Side-chain substitutions in a minibinder against a DUF1905 domain-containing protein

The target is a DUF1905 domain-containing protein from Sulfolobaceae, with the sequence: MSTKTTEQKVLYKIPNRSVFLHSSHKGKEYYGVALPWRVVKELVGKTLNVTLVLPDGKTLSVWGVEVTHTKGRPAIMVPVKNSDRLKGVKKVDVVVNAVADDE

The starting design is a minibinder of 92 residues: SIDEALVERLADALMKEWNDDDPQEKEYLKEIIRDLMIFQREKGVEKFDAKFLLKNIDEAANFVISALGGYVTKSAKKLLGELIELLEKILQ

Computed backbone of the complex, before any changes:
Amino acid sequence: MSTKTTEQKVLYKIPNRSVFLHSSHKGKEYYGVALPWRVVKELVGKTLNVTLVLPDGKTLSVWGVEVTHTKGRPAIMVPVKNSDRLKGVKKVDVVVNAVADDE
Amino acid sequence: SIDEALVERLADALMKEWNDDDPQEKEYLKEIIRDLMIFQREKGVEKFDAKFLLKNIDEAANFVISALGGYVTKSAKKLLGELIELLEKILQ
Repeated sequence: MSTKTTEQKVLYKIPNRSVFLHSSHKGKEYYGVALPWRVVKELVGKTLNVTLVLPDGKTLSVWGVEVTHTKGRPAIMVPVKNSDRLKGVKKVDVVVNAVADDE
Repeated sequence: SIDEALVERLADALMKEWNDDDPQEKEYLKEIIRDLMIFQREKGVEKFDAKFLLKNIDEAANFVISALGGYVTKSAKKLLGELIELLEKILQ
């Protein structure tokens, strides 16, 4: 079985996106990254592989995330295993590396 | 006959709520808000009415999202509904 991986490709760059706290429950913090409405028409209903560029220049790969919504705008939710990397982070750049549409 | 001052005010409020300073995003939101108002006007509703829009969300989404060049999916409708609810809160 072949796993298609498209590392290093940049399909879209979406700079300066807000990191928001989605929920906090019993000391666990769940973060999301807001996407703008102006790109959602291309990405809504899609599953993405993204690279988040943090303010210190380090990166965080987030693969297989579905574009969802919260508070009236599109967003991706960062898996809880990555939440510590986003604690205290206000803004990231979002690099979309792959868009999966199997339909 | 579209209340452009209201469009501007609502878009500004959304940008502040989201702490977003991208002027392209603000202009895009203004188009969405304007299209919601046009949809209402075509249905005989002269003032912004979030309850009317939500009750008619399928038709509103077809109008607004198609005008933006997108496909109306279940996710896109839910997203638009959340936006309309937020606009209602801003207007009180």

All structures and binding effects described here are computed predictions rather than measurements.

The first mutant carries L79F in helix 4 of the binder, where the leucine lies against target residues W37, V40, H69, G72, R73 and P74. Binding-wise, the L79F variant is predicted to be impaired, and the starting design remains the running best. The phenylalanine keeps W37, V40 and H69 but exchanges the other contacts for the target's V44, V67 and T68. The larger ring probably cannot settle where leucine does.

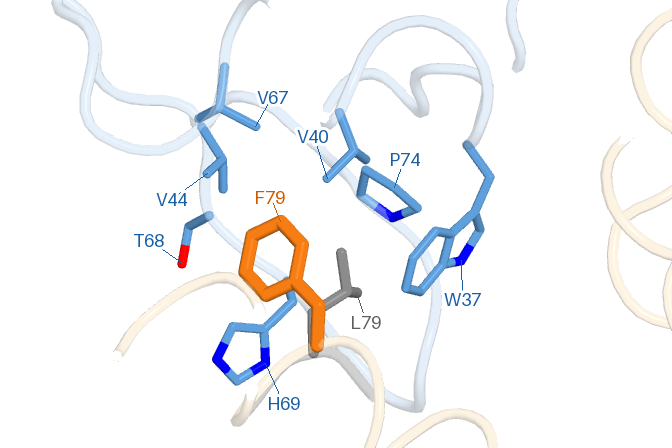
L79F near target W37, V44, H69 and P74, with the old side chain in gray, the new one in orange and target residues in blue. Here and below, any dashes link polar atoms that lie close in one sampled model; the text goes by what most predictions agree on, which may be fewer bonds.

L79E replaces the same leucine, which touches the target's W37, V40 and P74, with an acidic residue. Following L79E, the binder is expected to bind far more weakly than the running best. No reliable bound arrangement emerges, so the new contacts are unknown. A plausible cause is the cost of stripping water from a carboxylate among largely nonpolar neighbors.

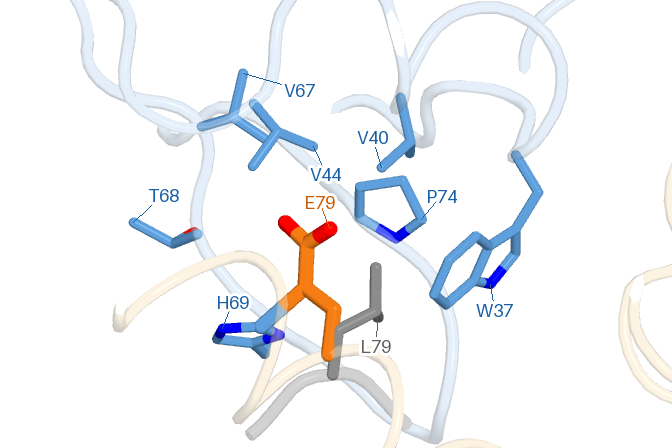
L79E beside target W37, V40, H69 and P74.

E82S shortens a helix 4 glutamate that rests on target H69 and hydrogen bonds both to it and to the backbone of target K71 and G72. The predicted grip of the E82S variant on the target tightens, and it becomes the running best. Serine retains only the packing with H69 and the bond to G72. Elsewhere, binder N19 loses its backbone hydrogen bond to target K91, and binder L80 leaves target W37. These losses do not explain the gain, although a compact, neutral residue may reach G72 at a lower cost in desolvation and flexibility.

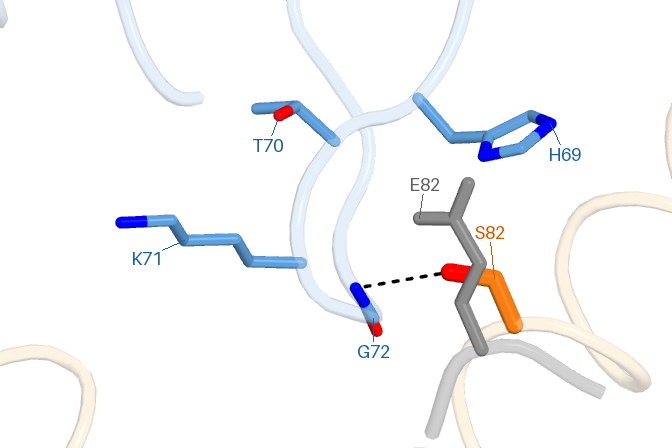
E82S with target H69, T70, K71 and G72.

With S82 carried forward, W18Y alters helix 1, where the tryptophan meets the target's W37, G72 and R73 and hydrogen bonds to its backbone at K71. Modeling suggests that W18Y, versus the running best, greatly loosens binding. The mutant cannot be placed on the target with any certainty. Tyrosine is also aromatic and can donate a hydrogen bond, but presumably lacks the breadth and donor geometry of the indole.

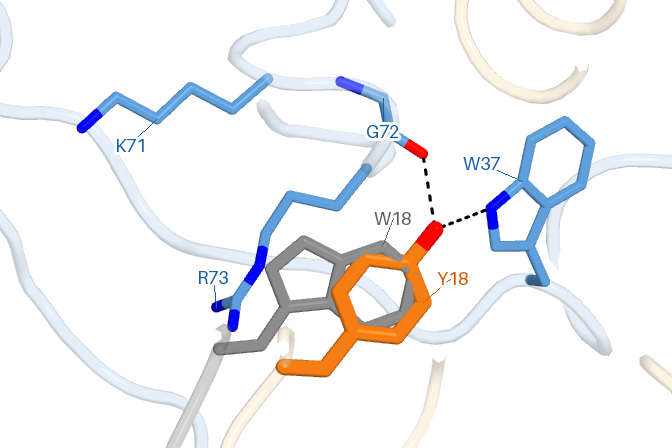
W18Y among target W37, K71, G72 and R73.

W18M puts a flexible, nonpolar chain in place of the indole that spans target W37 and K71 to R73. The computed affinity conferred by W18M trails that of the running best by a wide margin. Methionine touches only W37 and makes no bond to K71. Binder L79 also loses target R73, and binder S82 moves its hydrogen bond from target G72 to H69, suggesting that the tryptophan helps seat neighboring parts of the interface.

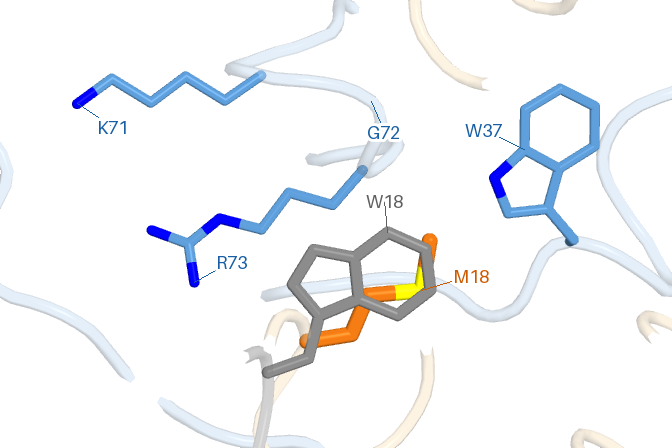
W18M next to target W37, K71, G72 and R73.

L83I exchanges a helix 4 leucine that contacts target W37 for its isomer. In terms of binding, the L83I variant is predicted to be severely impaired. Isoleucine still reaches W37, while binder L79 loses target R73. So small a change in contacts hardly accounts for the effect, though branching at the beta carbon may disturb a close fit around W37.

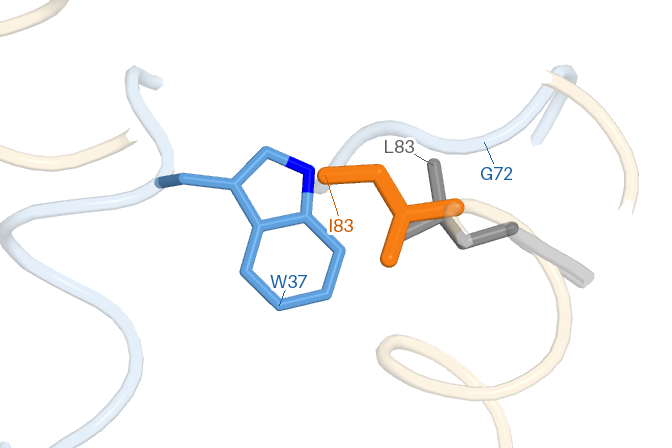
L83I alongside target W37 and G72.

D22Y replaces a binder loop aspartate that forms a salt bridge with target R38. Following D22Y, the binder is expected to bind about as strongly as before, and the running best keeps D22. The tyrosine lies against the target's I14, P36, R38 and V39, and binder Q24 gains a contact with R38. The added packing may roughly compensate for the lost charge pair.

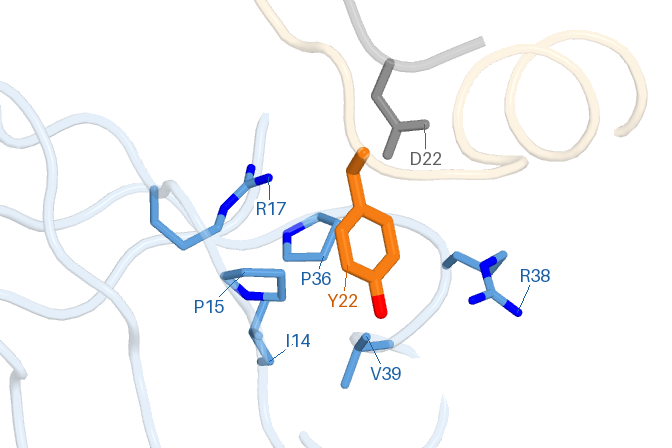
D22Y with target I14, P36, R38 and V39.

S82Q lengthens the binder serine that touches target H69 and hydrogen bonds to the backbone of target G72. The modeled grip of the S82Q variant loosens sharply relative to the running best. Glutamine preserves both interactions, and binder L80 regains target W37, so the contacts offer no explanation. As with the original glutamate, a long side chain may be costly to order in this space.

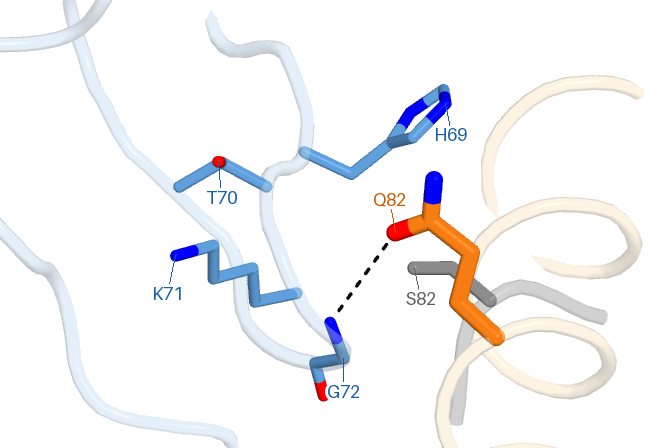
S82Q beside target H69, T70, K71 and G72.

S82T adds a methyl group to the same serine, next to target H69 and G72. The modeled complex suggests that S82T, versus the running best, loosens binding. Threonine keeps the bond to G72 but no longer rests on H69, while binder N19 and L80 recover their contacts with target K91 and W37, respectively. The position appears to prefer a side chain that is both short and unbranched.

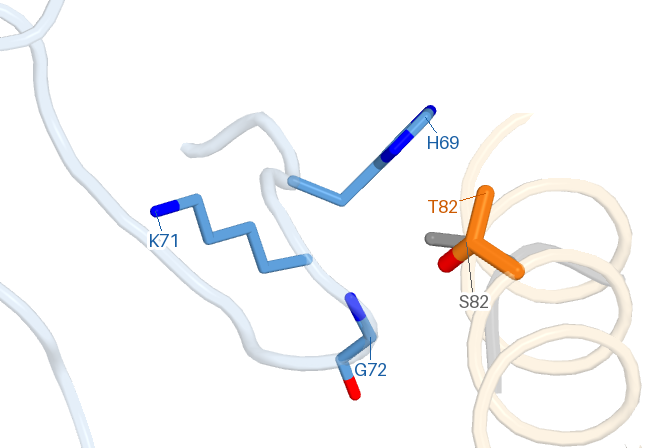
S82T near target H69, K71 and G72.

W18L introduces a branched aliphatic residue where the binder's tryptophan covers target W37, G72 and R73 and bonds to the K71 backbone. The predicted affinity conferred by W18L falls far below that of the running best. Leucine touches only R73, binder L79 loses that same residue, and binder S82 loses its bond to G72. As with methionine, hydrophobicity alone seems unable to replace a broad ring bearing a hydrogen bond donor.

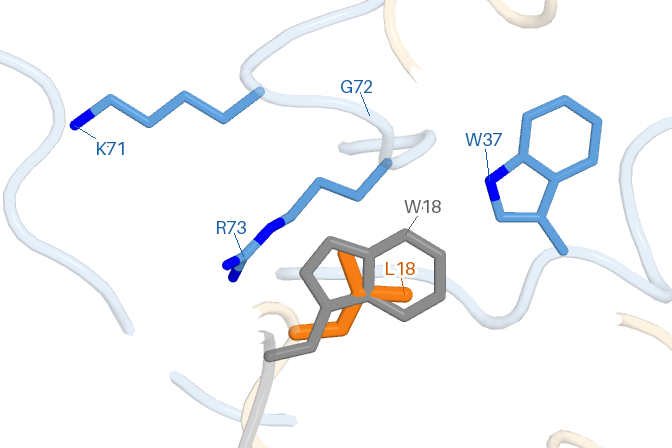
W18L with target W37, K71, G72 and R73.

L79P places proline in helix 4, where the leucine of the running best meets target W37, V40, H69, R73 and P74. Binding-wise, the L79P variant is computed to be impaired. Proline retains just W37 and H69, and binder L80 picks up W37. Its compact ring probably fills too little of the site, and its lack of an amide hydrogen may also unsettle the helix.

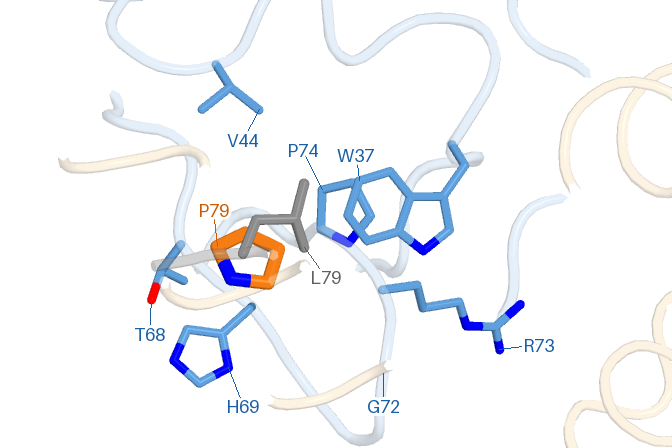
L79P among target W37, H69, R73 and P74.

D22E adds a methylene group to the binder loop aspartate that pairs with target R38. Following D22E, the binder is predicted to bind about as strongly as before, and the substitution is not carried forward. Glutamate forms the same salt bridge. Together with the tyrosine mutant, this suggests that the loop accommodates side chains of quite different size and chemistry.

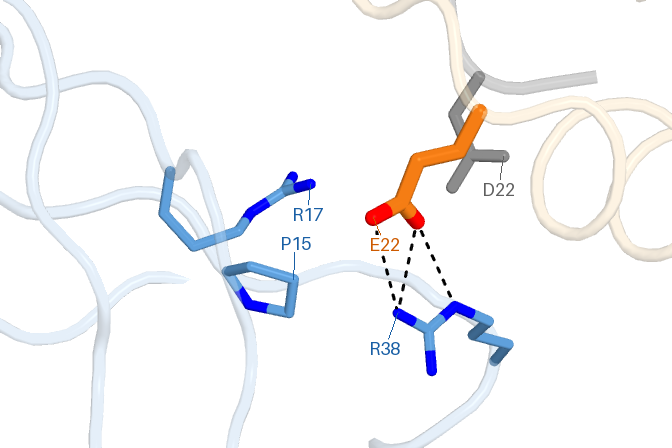
D22E beside target P15, R17 and R38.

G70V adds a side chain to a binder loop glycine that only grazes target K41. The computed grip of the G70V variant on the target tightens, and this mutant, which also carries E82S, becomes the running best. The valine sits against K41, in a helix of the target. Lysine has a long hydrocarbon stem beneath its charge, so the gain plausibly comes from burying additional nonpolar surface.

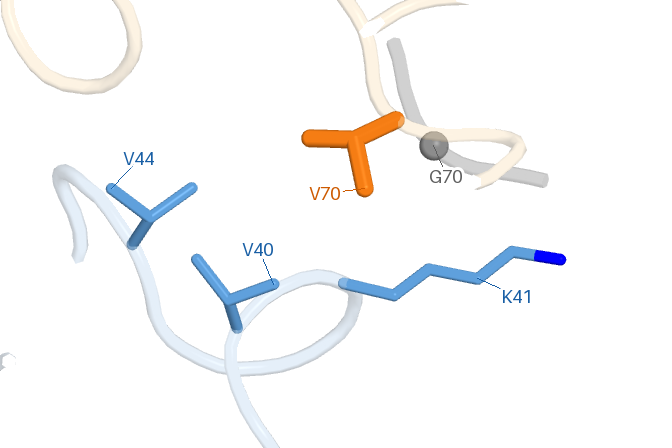
G70V with target V40, K41 and V44.

L79I shifts the branch point of the binder leucine that now contacts target W37, H69, R73 and P74. The modeled complex suggests that L79I, versus the running best, loosens binding to the target. Isoleucine touches the same residues, and binder V70 gains target V40, so the contacts leave the loss unexplained. As at binder position 83, a branch close to the backbone may fit less well or be less favorable in a helix.

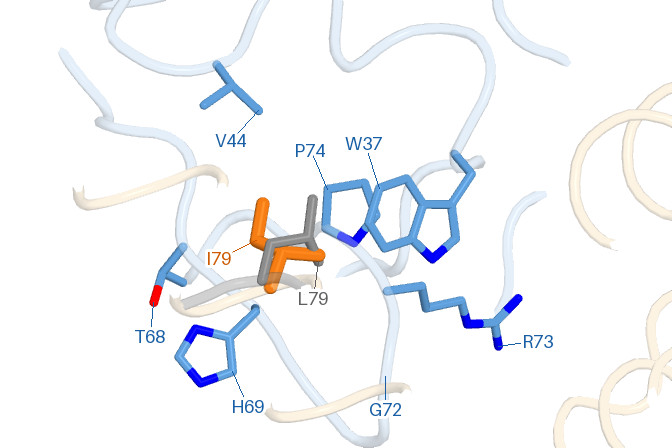
L79I near target W37, H69, R73 and P74.

L79R brings a long, basic side chain to the place where the binder's leucine lies among target W37, H69, R73 and P74. The expected affinity conferred by L79R lags far behind that of the running best. The complex is too uncertain for new contacts to be assigned. Since glutamate fares similarly, the site probably resists burying a charge of either sign, and arginine may also be repelled by target R73.

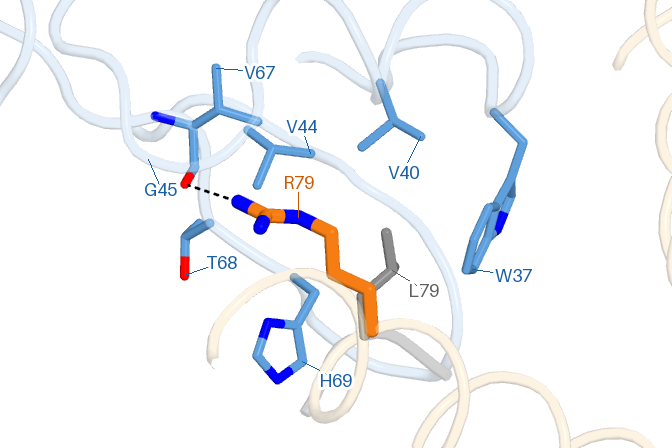
L79R alongside target W37, V40, V44 and H69.

L79A trims that leucine, with its contacts to target W37, H69, R73 and P74, down to a methyl group. Binding-wise, the L79A variant is predicted to be greatly impaired. Alanine reaches only W37. Because alanine is well suited to helices, the loss more likely reflects unfilled space at the interface than damage to helix 4.

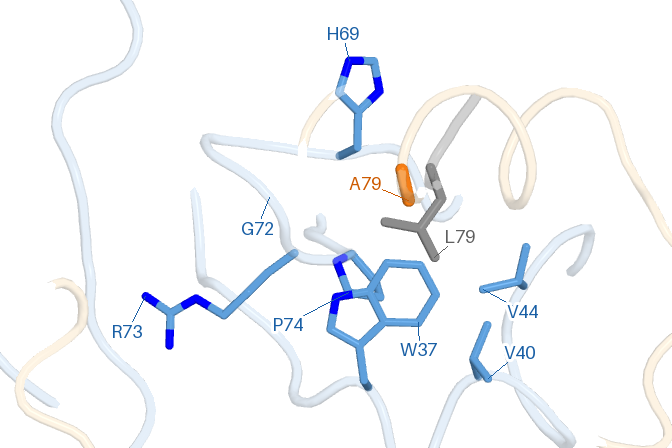
L79A among target W37, H69, R73 and P74.

L83N swaps the helix 4 leucine resting on target W37 for a polar residue of similar shape. Following L83N, the binder is expected to bind far more weakly than the running best. Modeling yields no dependable placement of this mutant. An amide pressed against the target's indole would presumably give up its hydrogen bonds to water without finding adequate replacements.

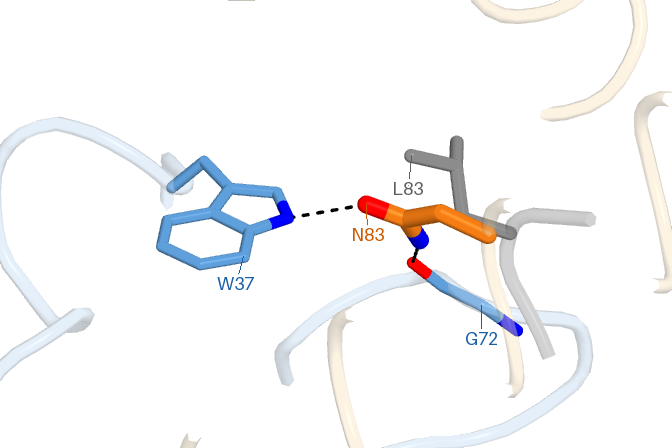
L83N next to target W37 and G72.

The best design overall combines E82S and G70V and is predicted to bind far more strongly than the starting design. Its sequence is: SIDEALVERLADALMKEWNDDDPQEKEYLKEIIRDLMIFQREKGVEKFDAKFLLKNIDEAANFVISALGVYVTKSAKKLLGSLIELLEKILQ

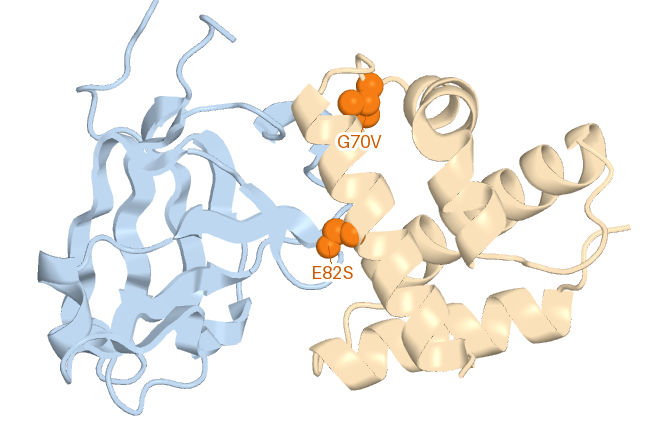
The final complex, with the target in pale blue, the binder in pale orange and the side chains introduced by E82S and G70V as orange spheres.

Taken together, the predictions favor a binder that surrounds target W37 with closely fitted nonpolar side chains while also engaging the target's stretch from H69 to P74. In the final complex, which is modeled with confidence, binder W18, Y28, L29, I32, L79, L80 and L83 all meet W37. Binder E25 lies against it too and hydrogen bonds to the target backbone at W37 and R38, while binder D20 forms salt bridges with target R17 and R73. Of these binder positions only 18, 79 and 83 are varied, so the importance of the others is inferred from their contacts alone.

Binder position 18 favors tryptophan, whose ring spans target W37, G72 and R73 and bonds to the K71 backbone. Positions 79 and 83 favor leucine specifically, with even isoleucine lowering predicted affinity. Position 82 does best with a small, unbranched serine that bonds to the backbone of target G72, and position 70 benefits from a valine against target K41. Position 22 is permissive, accepting either an acid that pairs with target R38 or a tyrosine that lies against it. The predictions argue against smaller replacements for the tryptophan at binder position 18, against charge, extra bulk or lost volume at 79, against a polar residue at 83, against long side chains at 82, and against beta branching at any of these three helix 4 positions.